# A minibinder against the DUF3347 domain-containing protein of Chitinophaga

The binder covered a surface made mostly of loops on the target, a DUF3347 domain-containing protein from Chitinophaga. Methionine and phenylalanine side chains lay there among polar and charged residues, and the 74-residue binder presented two helices to them. All structures and effects on binding described here were computed estimates, not measurements.

Target sequence: MKQWILPAALMALAACGGNAPKQADATKPEDTTATVTTAAAATVSLKNDALNAVLEHYEKLTEALVKGDVSGAKVAAAAIEVGAPAADASGKLAESAKAIGAAADINAQRVAYSSLNDSFIGLVKASGMNSGELHVEFCPMAFDNKGGRWISKSKDIRNPYFGDEMLTCGTVEETVK

Starting binder: QPTLEDIEEQIRDYKKMKAYGEKNLRKAKEEVENGEGDLEEYLEEKRRFNEYMKQQAEKIKRSQEEYIEQLKKQ

Predicted starting complex, target first:
């Protein structure tokens, strides 16, 4: 007789997140046409569409490594492994993504991630950009001062090799436009 | 705009980076002295480390100056 009301209310509670309300209220009139610049600057698009799909999961992978989230890194890497054959005929991108998924801990994941970056950054540069830009970032301390690279939409340094241990270790080495 | 907490984080990370990099440079130097390391690789690693630490110190200095300027506007 007693039935659990599933927290199916979870789906209904997205009602608080309705997109239409106050923003449609136009807190800013259209006479500020100069603000159009924000929309143009936000979009990153690579000329290679298979790489655009990989980039989405690559960003999730990077964020998981910043947070030290082994499970999140495995999920993102699995998605990269699936998308990689369309983006990289050499197989190296898929191989590195598979290694991240097979890794036992965050440090092994970060080693494989460095190899993935060798492939992915090269593919991004070879593709070129339709719009936006990407920043190649470099931490000279990674791997006992051997250095480690990654690529990001942001110039803000959030280091995936050290996470919170040295979150701000890095600099923008190159911008791909 | 940098906050005081941002500057403190930069300083904490600077100290960690310095200690970590200097430890690895000592190991690389010992390898060269023992005949097991390459002198040119050691010198380039040292140059790269010193340049990076200089850039980080300058970044912290700029953040401090910006924070002070922000306080003057209050």
């Amino acid at each position: 007789m007693k039935q659990w009301i599933l927290p199916a209310a979870l789906m209904a509670l997205a009602a608080c997140g309705g997109n239409a309300p106050k923003q449609a209220d136009a807190t800013k009139p259209e006479d500020t046409t100069a603000t159009v610049t924000t929309a143009a600057a936000a979009t990153v698009s690579l000329k290679n569409d298979a790489l655009n799909a990989v980039l989405e999961h690559y960003e999730k992978l990077t964020e998981a490594l910043v947070k030290g989230d082994v499970s999140g890194a495995k999920v993102a890497a699995a998605a990269i492994e699936v998308g990689a054959p369309a983006a990289d005929a050499s197989g190296k991108l898929a191989e590195s993504a598979k290694a991240i998924g097979a890794a036992a801990d965050i440090n092994a994941q970060r080693v494989a991630y460095s190899s993935l970056n060798d492939s992915f950054i090269g593919l991004v540069k070879a593709s070129g950009m339709n719009s936006g830009e990407l920043h190649v970032e470099f931490c000279p301390m990674a791997f006992d001062n051997k250095g480690g690279r990654w690529i990001s939409k942001s110039k803000d340094i959030r280091n995936p090799y050290f996470g919170d241990e040295m979150l701000t270790c890095g600099t923008v080495e190159e911008t791909v436009k | 705009q940098p906050t005081l907490e941002d500057i403190e984080e930069q300083i904490r990370d600077y100290k960690k980076m310095k200690a970590y990099g200097e430890k690895n440079l000592r190991k690389a130097k010992e390898e060269v002295e023992n005949g097991e390391g390459d002198l040119e690789e050691y010198l380039e690693e040292k140059r790269r480390f010193n340049e990076y630490m200089k850039q980080q110190a300058e970044k912290i200095k700029r953040s401090q100056e910006e924070y002070i300027e922000q306080l003057k506007k209050q």

In the starting model, binder M17, Y20, F49 and Y52 surrounded target M141, while K16, M17 and Y20 lay against target M166. On either side, D13 hydrogen-bonded to target T168, and G21, N24, E45 and R48 to target N145. Each step was built on and compared with the current lead, initially this design. Residues belong to the binder unless assigned to the target.

## The methionine patch and its borders

In step 1, K16E was predicted to impair binding severely. K16, on helix 1, had rested against target M166, whereas the variant could not be placed reliably on the target. The new negative charge may have been repelled by nearby target D164 and E165.

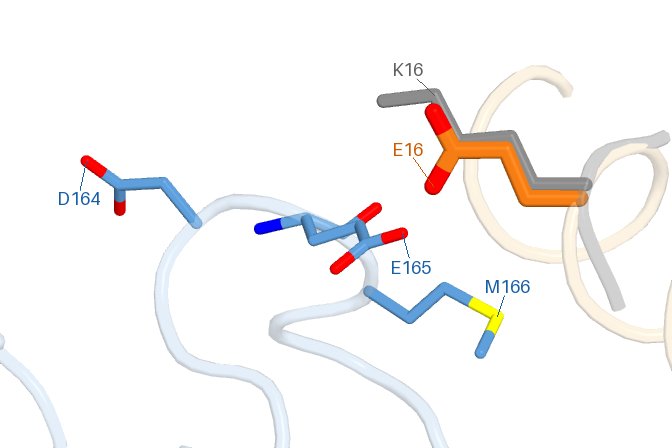
K16E near target D164, E165 and M166, with the old side chain in gray, the new one in orange and target residues in blue. Here and below, any dashes link polar atoms that lie close in one sampled model; only those that persist from model to model count as bonds in the text.

In step 2, E45L kept predicted affinity near that of the current lead and was not adopted. The helix 2 glutamate had hydrogen-bonded to target N145; leucine only grazed target N145 and K146. The binder shifted and E41 formed a salt bridge with target K146, perhaps offsetting the loss.

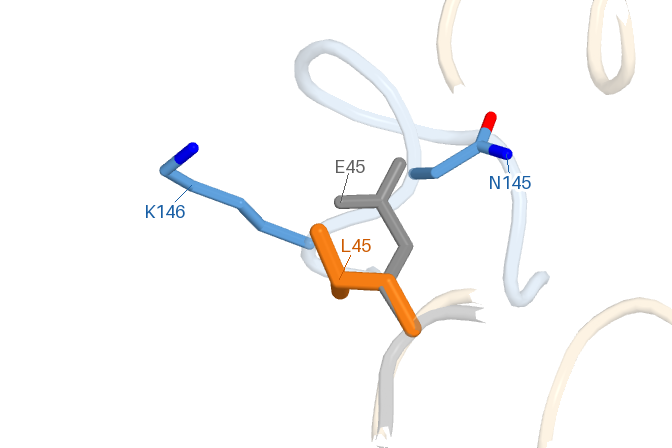
E45L beside target N145 and K146.

Modeling suggested that, upon Y20A + Q56N in step 3, the binder lost much of its affinity, and no dependable binding arrangement emerged. The Y20 ring had covered target M141, F162 and M166, while Q56 had only brushed target T168 and G170. Removing the ring from that hydrophobic patch was the likelier cause, although neither change was tested alone.

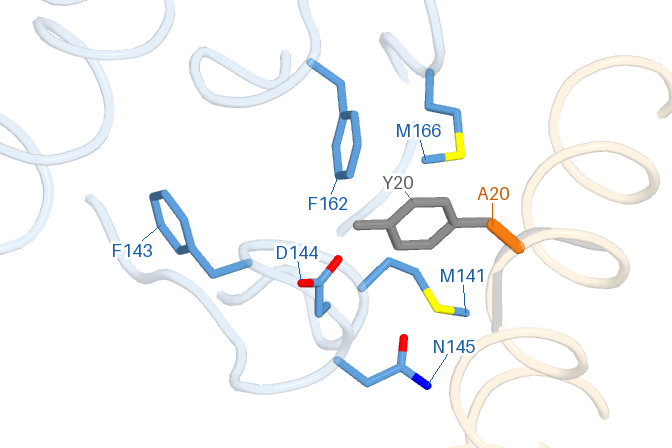
Y20A with target M141, F162, M166 and their neighbors.

## The flanks at target T168, F138 and G170

Step 4 introduced E9R, a large probable improvement that became the current lead. E9, early in helix 1, had made only slight contact with target L167 and T168. In the shifted complex, arginine lay against target T168, and later models of this design also showed a salt bridge to target D164. A long, positive side chain plausibly suited this acidic edge better.

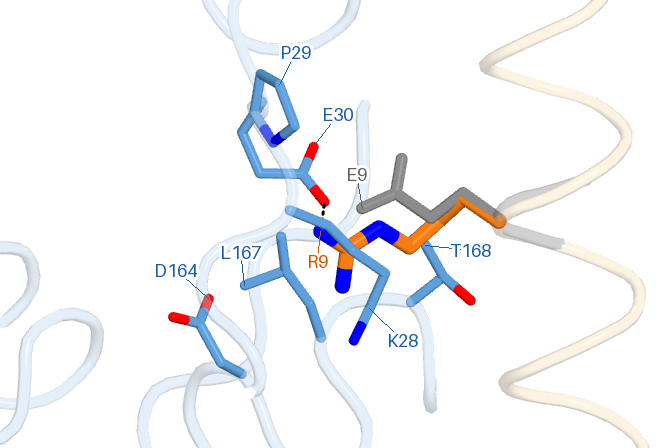
E9R with target D164, L167 and T168, alongside target K28, P29 and E30.

Relative to the new lead, R48P in step 5 sharply lowered predicted affinity. R48 had leaned on target F138 and P140 and hydrogen-bonded to the backbone of target N145 and K146. Proline made no lasting contact, and the binder moved. Lacking a backbone NH, proline may also have distorted helix 2.

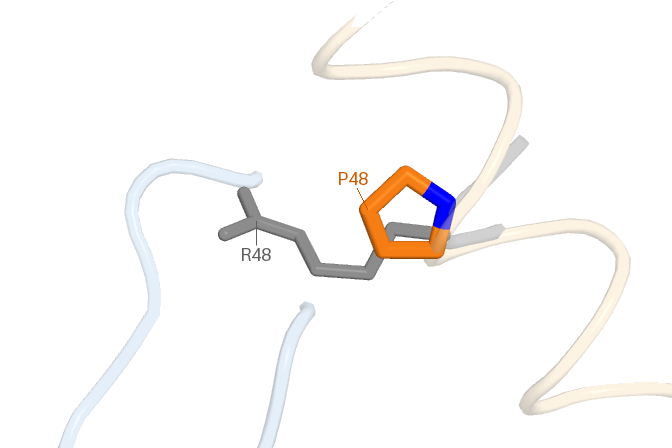
R48P, with no target residue near enough to be drawn.

Upon Y52Q in step 6, the binder was predicted to gain affinity, and this variant became the current lead. Glutamine preserved the tyrosine's contacts with target P140, M141 and G170, but not its contact with target T171 or its hydrogen bond to the target G170 backbone. The smaller side chain may have let helix 2 settle differently: Q55 reached target T171, and Q56 and K59 hydrogen-bonded to target T168. Meanwhile, N24 and E45 lost their hydrogen bonds to target N145.

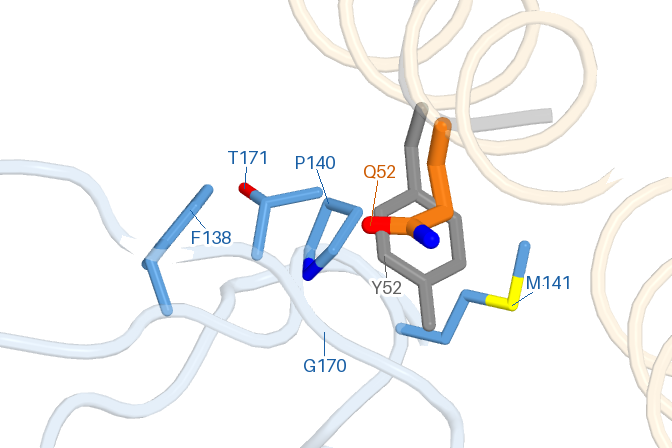
Y52Q among target F138, P140, M141, G170 and T171.

## Helix 1 and the target loops

Step 7 combined K16I + E22W + E45N, with a large probable impairment. I16 still touched target M166 but lost the lysine's hydrogen bond to the target E165 backbone. N45 stayed against target N145 without the salt bridge that E45 had by then made to target K146, and position 22 remained out of contact. Y20 and R48 also lost hydrogen bonds, to target D144 and N145 respectively, while others formed elsewhere. No single change could be blamed.

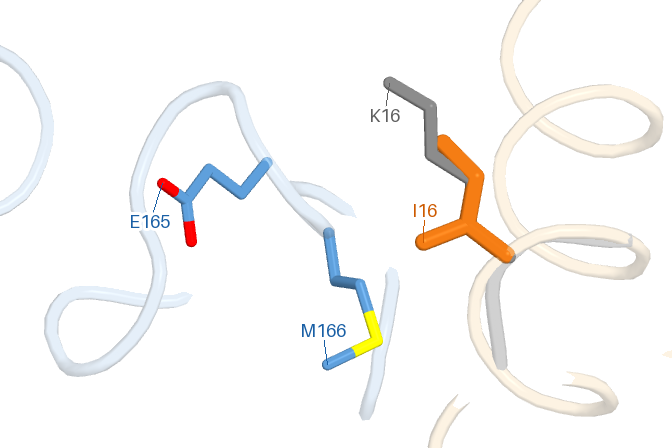
K16I next to target E165 and M166.

In step 8, R9V + K16W greatly reduced predicted affinity against the current lead. Valine lost the arginine's contacts with target D164, L167 and T168. Tryptophan reached target M141 as well as M166 but gave up target E165, and Y20, G21 and R48 lost hydrogen bonds to target D144 or N145. Either the short valine or the bulky ring could have unseated helix 1.

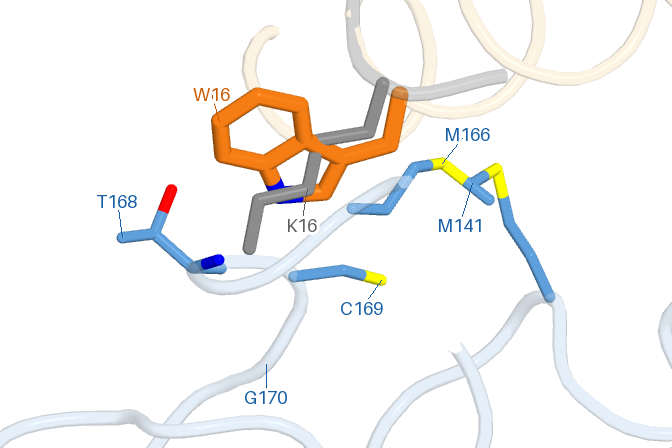
K16W with target M141, M166, T168, C169 and G170.

Modeling of G21S + E30R + E58D in step 9 indicated a heavy loss of affinity. The G21 backbone had hydrogen-bonded to target N145, whereas serine only skimmed target M141 and N145. R48, F49 and Q52 lost their packing against target F138, M141 and G170, respectively. Since positions 30 and 58 made no steady contact, the simplest inference was that position 21 had little room for a side chain.

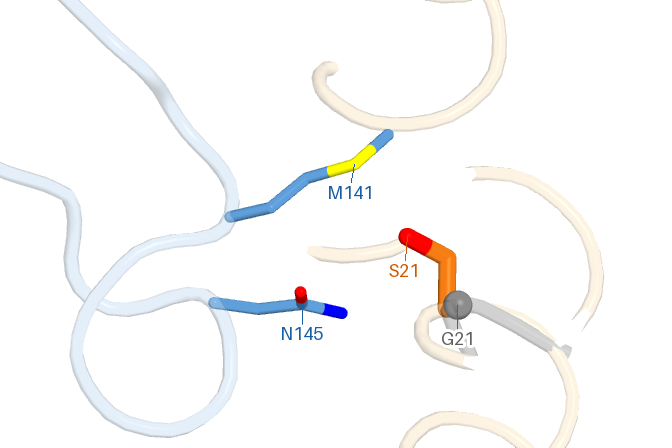
G21S facing target M141 and N145.

For I11W + K23I + L25K in step 10, the prediction was a severe impairment, with no credible placement on the target. I11 and K23 had been out of contact, and L25 had only grazed target N145, so the contacts did not explain the result. Altered packing between the binder's helices was one possibility.

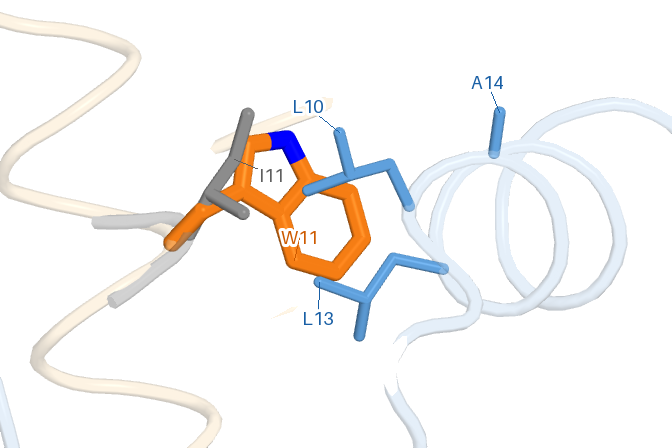
I11W with target L10, L13 and A14.

## The polar contacts at target N145 and T168

Step 11, Q10E + E45Q, raised predicted affinity and supplied the next lead. Position 10 remained in marginal contact with target T168. Q45 stayed against target N145 but lost the salt bridge to target K146. R48 lost its hydrogen bonds to the target backbone and approached the like-charged target R149. These contacts did not account for the gain, and neither change was isolated.

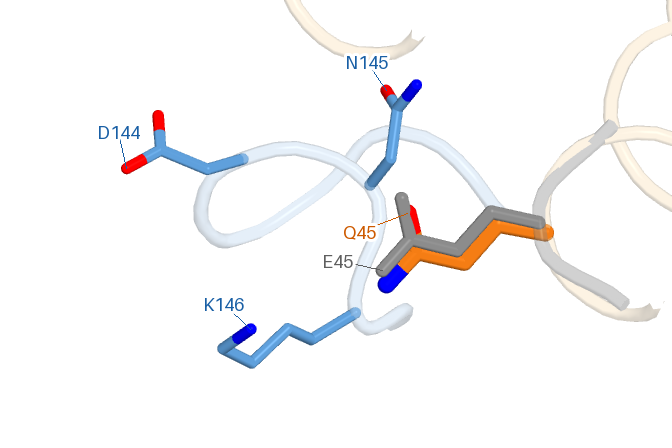
E45Q beside target D144, N145 and K146.

With D13E in step 12, the modeled binder lost a great deal of affinity. Like aspartate, glutamate touched target M166 and hydrogen-bonded to the backbone of target L167 and T168 and to the T168 side chain. However, the binder shifted, R9 came away from target L167 and T168, and K16 lost a salt bridge to target E165. The extra methylene apparently preserved the local bonds at the expense of neighboring contacts.

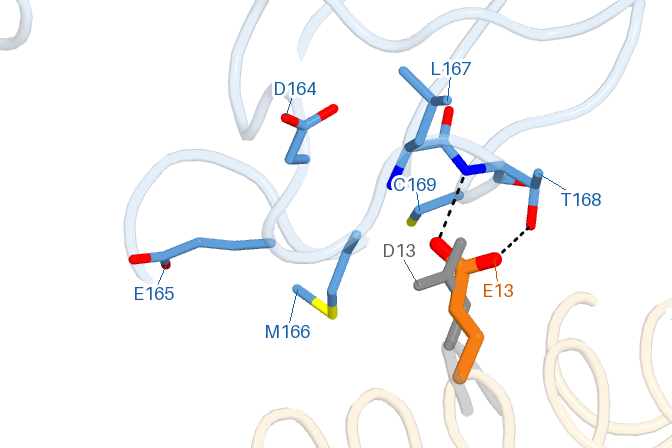
D13E along the target loop from D164 to C169.

## Positions outside the interface

Step 13, Q1N + A19V, was probably neutral for binding and was not retained. Neither the N-terminal residue nor position 19 in helix 1 held contact with the target before or after.

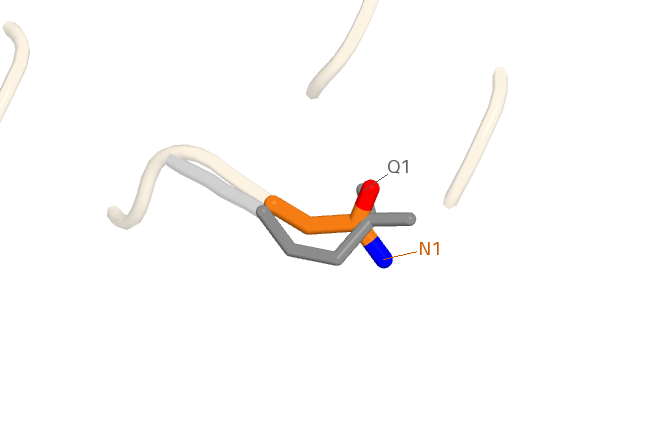
Q1N, with no target residue in drawing range.

In step 14, E30R + E44L + S63D increased predicted affinity, and all three were carried forward. None of these positions steadily touched the target in either design. The binder shifted and K59 lost its hydrogen bond to the target T168 backbone, leaving the gain unexplained by contacts. E30R had also featured in step 9, so its own effect remained uncertain.

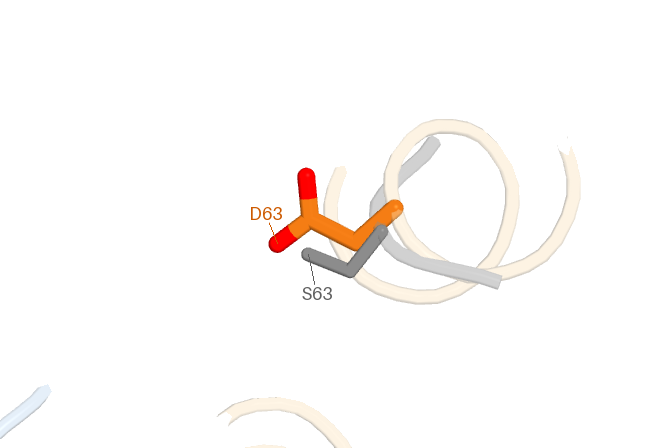
S63D, with no target residue close enough to show.

## The rim of the methionine patch

Modeling suggested that R9Q + Q52E, in step 15, cost the binder affinity. Q9 only brushed target L167 and T168, against which arginine had packed. E52 gained a hydrogen bond to the target G170 backbone but left target M141. N24 regained its bond to target N145, and Q56 exchanged its bond to the target T168 side chain for backbone bonds. Reduced packing at either changed position may have outweighed the new bonds.

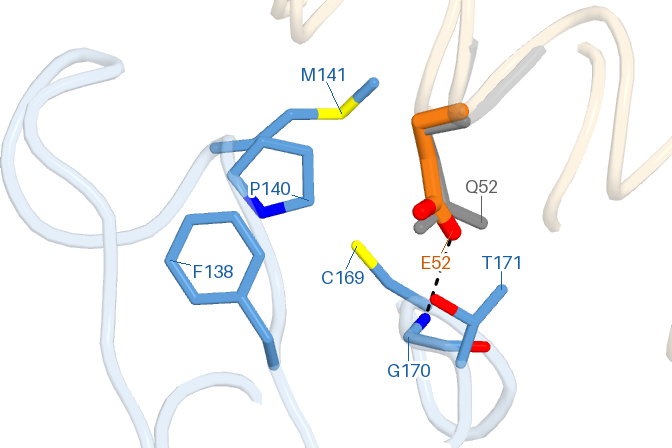
Q52E among target P140, M141, G170 and their neighbors.

In step 16, K16A + N24L + L25M was a probable wash, and the current lead stood. A16 still touched target M166 without the hydrogen bond to target E165. L24 lay against target D144 and N145 as asparagine had, and M25 remained peripheral. Y20 and G21 lost hydrogen bonds, while R9 gained one to the target D164 backbone. Lysine at position 16 thus appeared dispensable, at least in this combination.

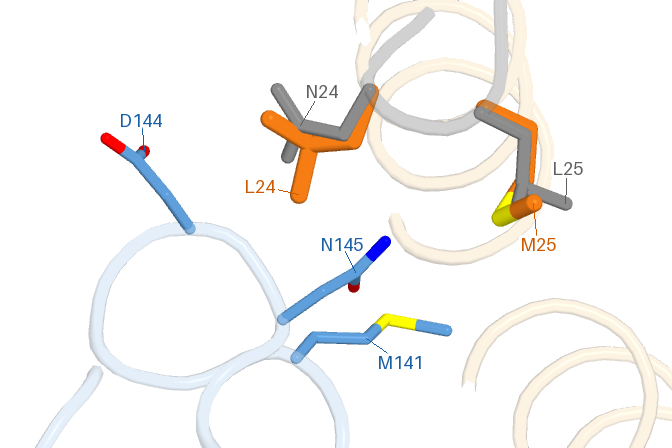
N24L + L25M near target M141, D144 and N145.

## The resulting interface

The best design came from step 14 and carried E9R + Q10E + E30R + E44L + E45Q + Y52Q + S63D. It was predicted to bind far better than the starting design, with a confidently modeled interface.

Final binder: QPTLEDIEREIRDYKKMKAYGEKNLRKAKREVENGEGDLEEYLLQKRRFNEQMKQQAEKIKRDQEEYIEQLKKQ

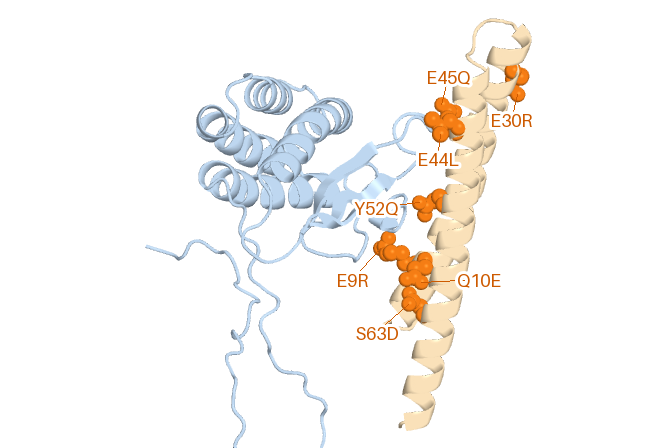
The final complex, with the target in pale blue, the binder in pale orange and side chains differing from the start as orange spheres.

The predictions favored a hydrophobic center, with M17, Y20 and F49 covering target M141 and the first two also covering target M166, although M17 and F49 were never varied. Along target L167 and T168, they favored a long, positive arginine at position 9 and a short aspartate at 13. On helix 2, they favored keeping R48 against target F138 and using glutamine rather than tyrosine at 52, with Q55 and Q56 reaching target T171 and T168. Near target N145, glycine at 21 appeared preferable, whereas positions 24 and 45 tolerated leucine.

The clearest changes to avoid were glutamate at 13 or 16 and proline at 48. Combined changes also argued, less directly, against bulky residues at 16, shorter ones at 9, serine at 21 and removal of the Y20 ring. Overall, the fit of both helices appeared to matter more to predicted binding than added hydrogen bonds.